# Mutating a minibinder against a Flammeovirgaceae sulfurtransferase

The starting design was a 75-residue minibinder that set two helices and their connecting loop against a rhodanese-related sulfurtransferase from Flammeovirgaceae. All structures and binding effects were computed, not measured.

Target sequence: MLDFIKNLFGGGTTGFTELTSDEFEAALKDGQKKMILDVRSAFEFKDQKIHQALNVDIQHPDFDTKLAHFDHEKPVYVYCQSGSRGRKACRKLVQLGYKNIYNLKGGISQYDGKTV

Starting design: NEEEEEKEREYLRKTRKAQGQDVYLRFQAKKRGKKLSEITLEELEELEKEFSKIFEENPDSWGPEEWAEYFKKNQ

Predicted complex (target, then binder):
């Protein structure tokens, strides 16, 4: 009974937070330990990336396996090109048991912070 | 082997679909007078479903340039 009600009132259905460019940039500068996860292809990553991001392509069949090995208590800040792949990745991270998941709205295309 | 080749083809197809979807979202945001970051989750899900149908009706070999040209002509 209670588990059904908790799920109905939004327990685990999203499980991640959408951030604006400003919010994402501020979080990257807050001095806290975090994982920055670029879920685009390796080609896109080589062309332009947020400094210190780890690249794990959401479209690759190994995505779940690779992400199962990291500390799931550590905050993860996800981005892709436009925001769409990032949401898919975030849903998978929720299923893998990650606790603090953030997605960049509009992707790196709408990110005003520093890229390399 | 054939299993690895099929996984590679599926991976490439998914990658091309995601790239085409990025282009579609950009054009749709512009059409609505919005930045891409201002597209709501509900709008995004609808647009993703729309593009999935468009993708199936067109060559799966198209990259971002072909998609951009397509959407310019069909706006």
């Amino acid at each position: 009974m209670l588990d059904f009600i908790k799920n109905l009132f939004g327990g685990g259905t999203t499980g991640f937070t959408e951030l604006t460019s400003d919010e994402f940039e501020a979080a990257l500068k807050d001095g806290q330990k975090k994982m920055i996860l670029d879920v685009r292809s390796a080609f896109e990553f080589k062309d332009q990336k947020i400094h210190q991001a780890l690249n794990v392509d959401i479209q690759h069949p190994d995505f779940d396996t690779k992400l199962a090995h990291f500390d799931h208590e550590k905050p993860v800040y996800v981005y892709c090109q436009s925001g769409s792949r990032g949401r898919k990745a975030c849903r998978k991270l929720v299923q893998l048991g990650y606790k603090n998941i953030y997605n960049l709205k509009g992707g790196i295309s709408q990110y005003d912070g520093k890229t390399v | 082997n054939e299993e690895e080749e099929e996984k590679e083809r599926e991976y490439l197809r998914k990658t091309r679909k995601a790239q085409g979807q990025d282009v579609y979202l950009r054009f749709q945001a512009k059409k609505r007078g919005k930045k891409l970051s201002e597209i709501t989750l509900e709008e995004l899900e609808e647009l993703e479903k729309e593009f999935s149908k468009i993708f199936e009706e067109n060559p799966d070999s198209w990259g971002p340039e072909e998609w951009a040209e397509y959407f310019k002509k069909n706006q």

On binder helix 1, Y11 lay against target D57, Q59 and H60, while D22 formed a salt bridge with target R85. The loop met target S82, K105 and Q110, and helix 2 faced target S84 and R87. Each step mutated the incumbent, the best binder so far.

## 1. Positions 40 and 58

Consider T to S at position 40 and N to L at position 58, which together improved predicted binding. Neither loop position held a steady target contact before or after, suggesting an indirect effect. Elsewhere, binder Q19 gained a hydrogen bond to target E44, binder L41 reached target G12, and binder L36 stopped packing against target Q110. Both mutations were carried forward.

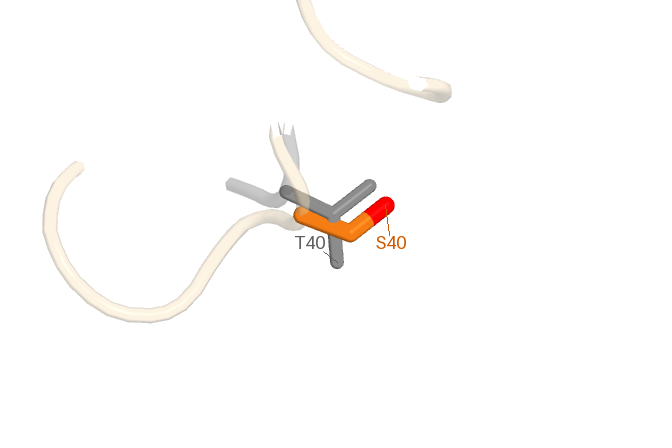
T to S at position 40, old side chain gray and new orange, with no target residue (otherwise blue) near enough to draw. Only one of the repeated predictions is pictured each time, with dashes for its possible hydrogen bonds; the discussion ignores those that don't recur across predictions.

## 2. Positions 4 and 68

Relative to the incumbent, E to L at position 4 with A to L at position 68 was predicted to bind far worse. Neither original residue had steadily touched the target, so contacts did not explain why the variant lacked a reliable pose.

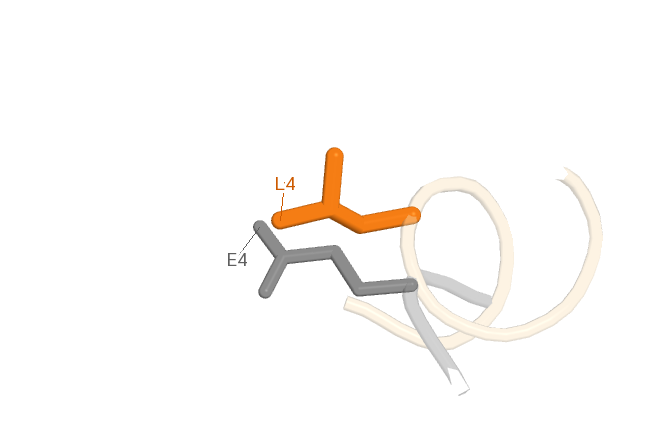
E to L at position 4, with no target residue nearby.

## 3. Positions 22, 35 and 48

Introduced together, D to G at position 22, K to G at position 35 and E to D at position 48 were a large setback for modelled binding. Binder D22 and E48 had formed salt bridges with target R85 and R87, respectively. Removing one acid and shortening the other may explain why the placement became uncertain.

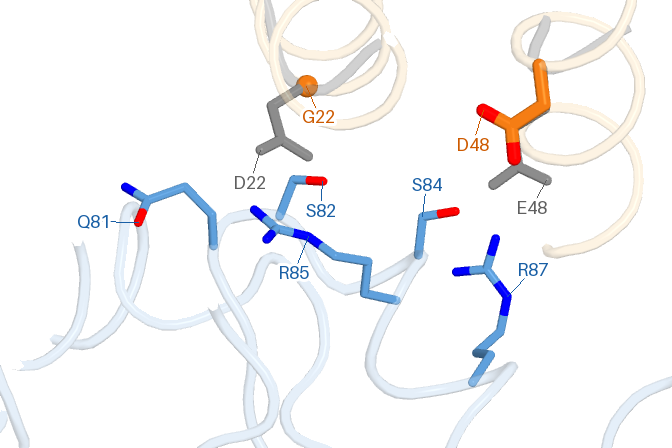
D to G at position 22 and E to D at position 48, overlaid on the incumbent's pose near target R85 and R87.

## 4. Positions 15, 21 and 36

Consider T to R at position 15, Q to E at position 21 and L to F at position 36, which sharply worsened predicted binding. Binder Q21 had hydrogen-bonded to target S84, and binder L36 had rested against target S82. An aromatic ring might crowd that spot, but no dependable complex emerged to show it.

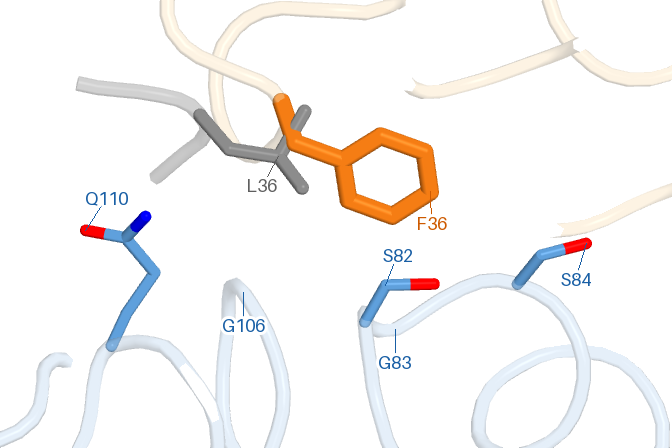
L to F at position 36, near target S82, G106 and Q110.

## 5. Positions 37, 44 and 61

Against the incumbent, S to D at position 37, L to D at position 44 and S to G at position 61 gave much weaker computed binding. Binder S37 had touched target K105 and hydrogen-bonded to target Q110, whereas binder L44 only grazed target R87. Disturbing the loop's bonds may have unsettled the pose, although no mutation was isolated.

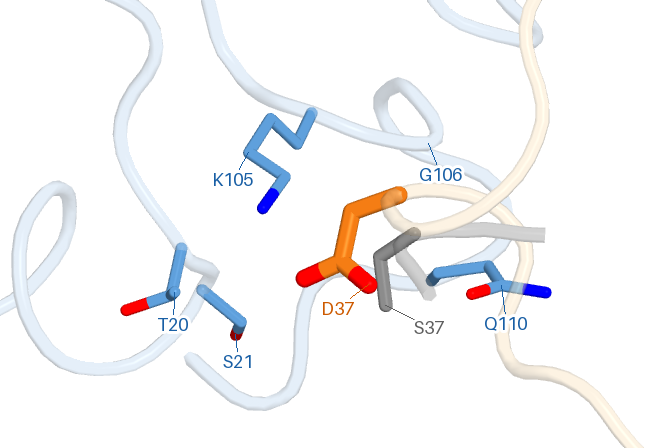
S to D at position 37, overlaid on the incumbent's pose near target K105 and Q110.

## 6. Positions 11, 25 and 48

In this binder, Y to N at position 11, L to T at position 25 and E to L at position 48 were a major predicted setback. No convincing pose remained. Asparagine probably could not replace the ring lying across target D57, Q59 and H60, and leucine at position 48 could not keep the polar bonds to target S84 and R87.

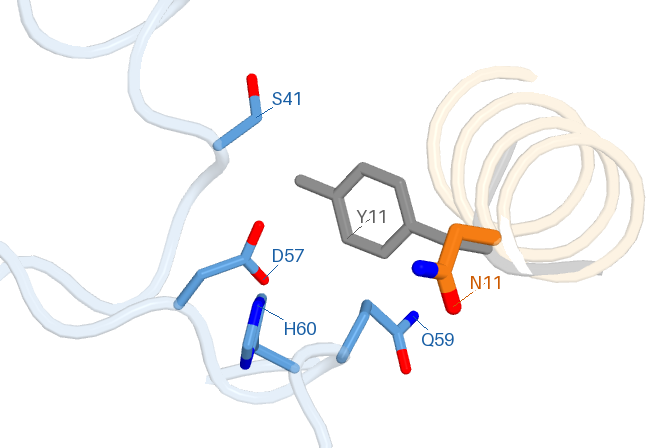
Y to N at position 11, overlaid on the incumbent's pose near target D57, Q59 and H60.

## 7. Positions 35 and 36

Consider K to R at position 35 and L to Q at position 36, which greatly weakened modelled binding. The first preserved a charge on the fringe of target Q110, while the second made the side chain against target S82 polar. Lost hydrophobic packing was a plausible cause, though the new placement was unreliable.

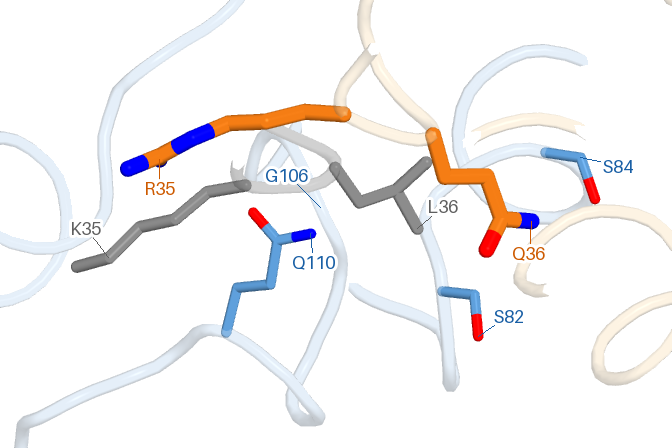
L to Q at position 36 and K to R at position 35, near target S82 and Q110.

## 8. Positions 14 and 44

Relative to the incumbent, K to Q at position 14 with L to D at position 44 was expected to bind far worse. The original residues had only brushed target Q59 and R87, respectively. Such light contacts did not account for the loss of a credible pose.

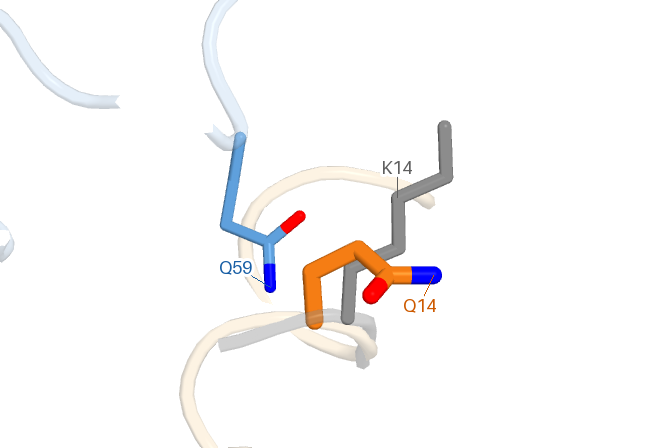
K to Q at position 14, overlaid on the incumbent's pose near target Q59.

## 9. Positions 18, 22 and 35

Introduced together, A to I at position 18, D to L at position 22 and K to R at position 35 were a severe setback for predicted binding. Binder A18 and D22 had both met target R85. Flanking that arginine with larger hydrocarbons while removing its charge partner may have left the docking uncertain.

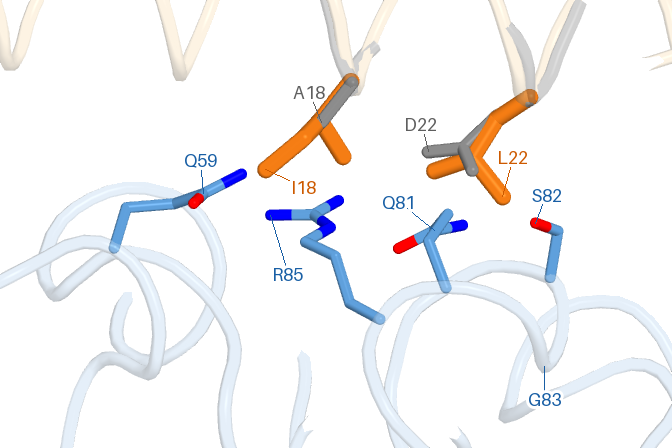
D to L at position 22 and A to I at position 18, overlaid on the incumbent's pose near target S82 and R85.

## 10. Positions 36 and 48

Consider L to S at position 36 and E to Q at position 48, which made computed binding far worse. The variant could not be placed reliably. Serine presumably offered target S82 less packing surface, and neutral glutamine could not form a salt bridge with target R87.

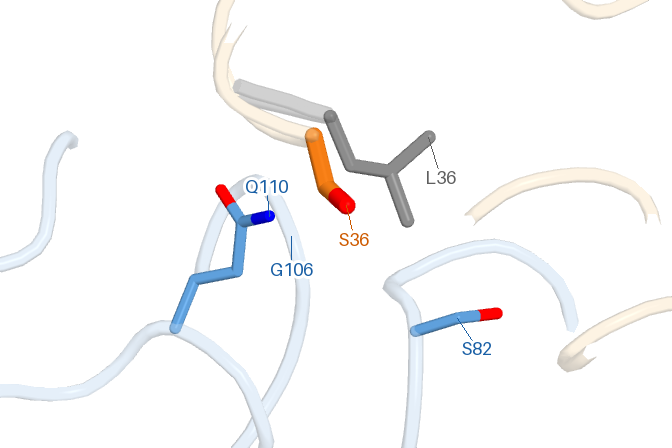
L to S at position 36, overlaid on the incumbent's pose near target S82 and Q110.

## 11. Positions 14, 18 and 41

Compared with the incumbent, K to R at position 14, A to L at position 18 and L to Q at position 41 gave far poorer predicted binding. Binder A18 had sat against target R85, and binder L41 against target G12 and R87. Crowding at the former or polarity at the latter could explain the poorly defined complex.

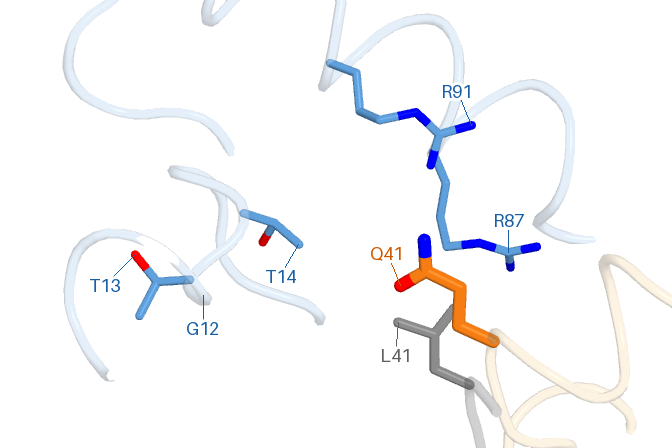
L to Q at position 41, near target G12, R87 and R91.

## 12. Positions 44 and 48

In this binder, L to F at position 44 and E to Q at position 48 were a large modelled setback. Both sites had faced target R87, and no trustworthy pose survived. As in steps 6 and 10, position 48 lost its charge, but the added ring may also have mattered.

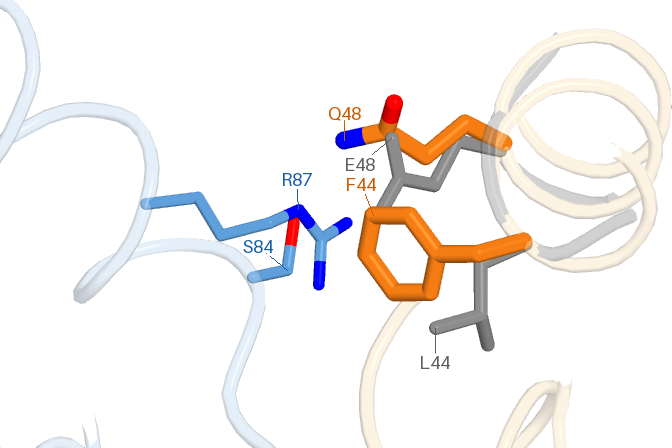
L to F at position 44 and E to Q at position 48, overlaid on the incumbent's pose near target S84 and R87.

## 13. Positions 15, 19 and 36

Consider T to E at position 15, Q to N at position 19 and L to V at position 36, which greatly reduced predicted binding. The pose became doubtful, perhaps because the shorter binder N19 and V36 fell short of target E44 and S82, respectively. The step 1 design remained the incumbent.

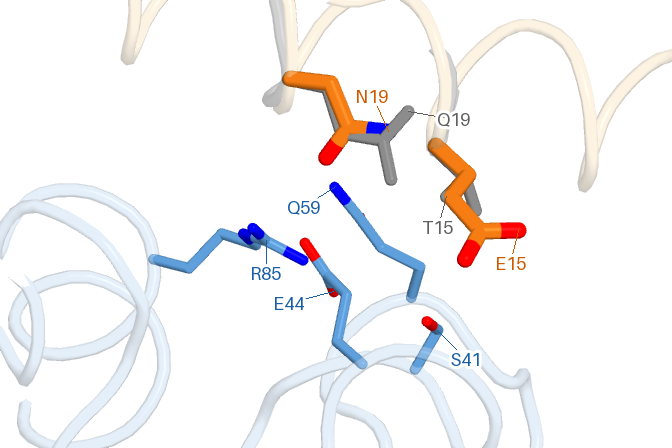
T to E at position 15 and Q to N at position 19, overlaid on the incumbent's pose near target S41, E44 and Q59.

## 14. Positions 14, 21 and 44

Relative to the incumbent, K to G at position 14, Q to V at position 21 and L to D at position 44 gave far better predicted binding. Where leucine had skimmed target R87, binder D44 formed a salt bridge with it, hydrogen-bonded to target S84 and packed against both. Binder V21 gave up glutamine's hydrogen bond to that serine, and position 14 still only grazed target Q59.

The backbone of binder I39 and S40 also gained hydrogen bonds to target R87, while binder E48 released target S84 and R87 and binder L41 left target G12. Because the same aspartate had appeared in steps 5 and 8, its value apparently depended on the accompanying mutations; valine may have freed target S84 for it. All three were carried forward.

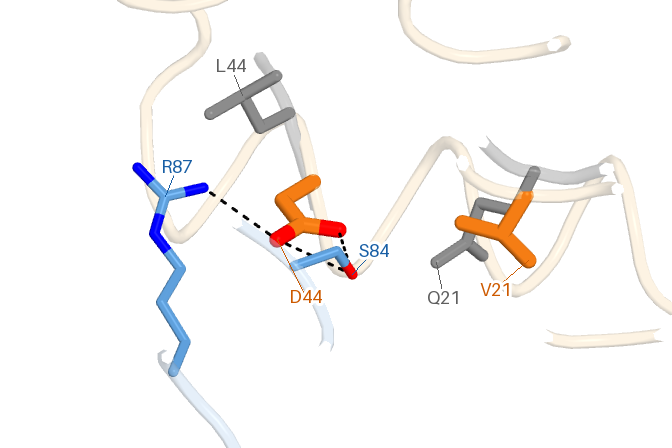
L to D at position 44 and Q to V at position 21, near target S84 and R87.

## 15. Positions 11, 22 and 40

Introduced into the new incumbent, Y to T at position 11, D to H at position 22 and S to E at position 40 were a large predicted setback. No clear pose emerged. Binder S40 had bonded through its backbone, so losing the ring beside target H60 and the acid beside target R85 seemed likelier causes.

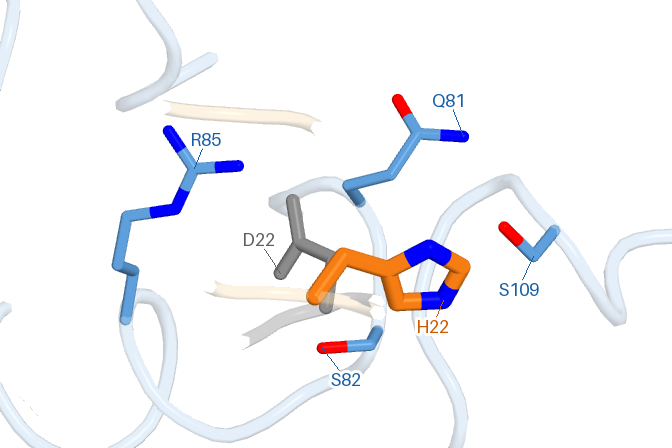
D to H at position 22, near target Q81, S82 and R85.

## 16. Positions 4 and 44

Consider E to L at position 4 and D to L at position 44, which sharply worsened modelled binding. Binder L44 still lay against target R87 but lacked aspartate's polar bonds. The loop's backbone bonds to that arginine vanished, and binder E48 returned to target S84 and R87. This suggested that the aspartate organized the patch. However, leucine at position 4, though without steady target contact, had also featured in step 2 and may have contributed.

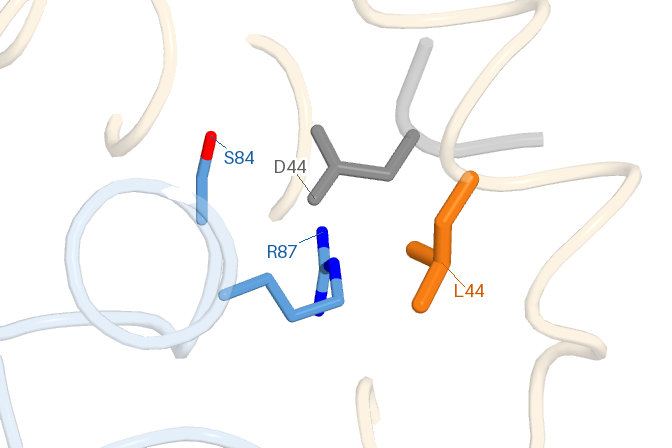
D to L at position 44, near target S84 and R87.

## The final design and the target's preferences

The best design came from step 14 and was predicted to bind far better than the start, with a confidently modelled interface. It carried G14, V21, S40, D44 and L58.

Final design: NEEEEEKEREYLRGTRKAQGVDVYLRFQAKKRGKKLSEISLEEDEELEKEFSKIFEELPDSWGPEEWAEYFKKNQ

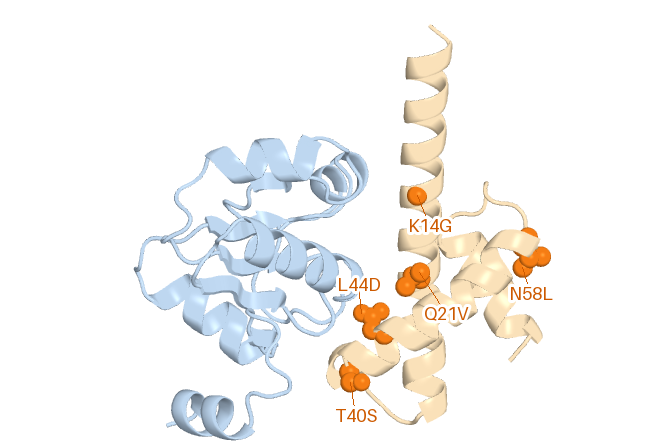
The final complex, target pale blue and binder pale orange, with side chains changed from the start as orange spheres.

The predictions favored acids facing the target's basic residues: binder D22, D44, E45 and E48 paired with target R85, R87, R91 and K88, respectively, although D44 was favored only alongside binder G14 and V21. On helix 1, they favored aromatic Y11 against target D57, Q59 and H60, small A18 beside target R85, and Q19 reaching target E44. Around the loop, they favored leucines at binder positions 36 and 41, a serine at 37 bonding to target Q110, and backbone available to target R87.

Changes to avoid, all inferred from combined mutations, included removing those acids, shrinking binder Y11, enlarging binder A18, and making binder L36 smaller, aromatic or polar.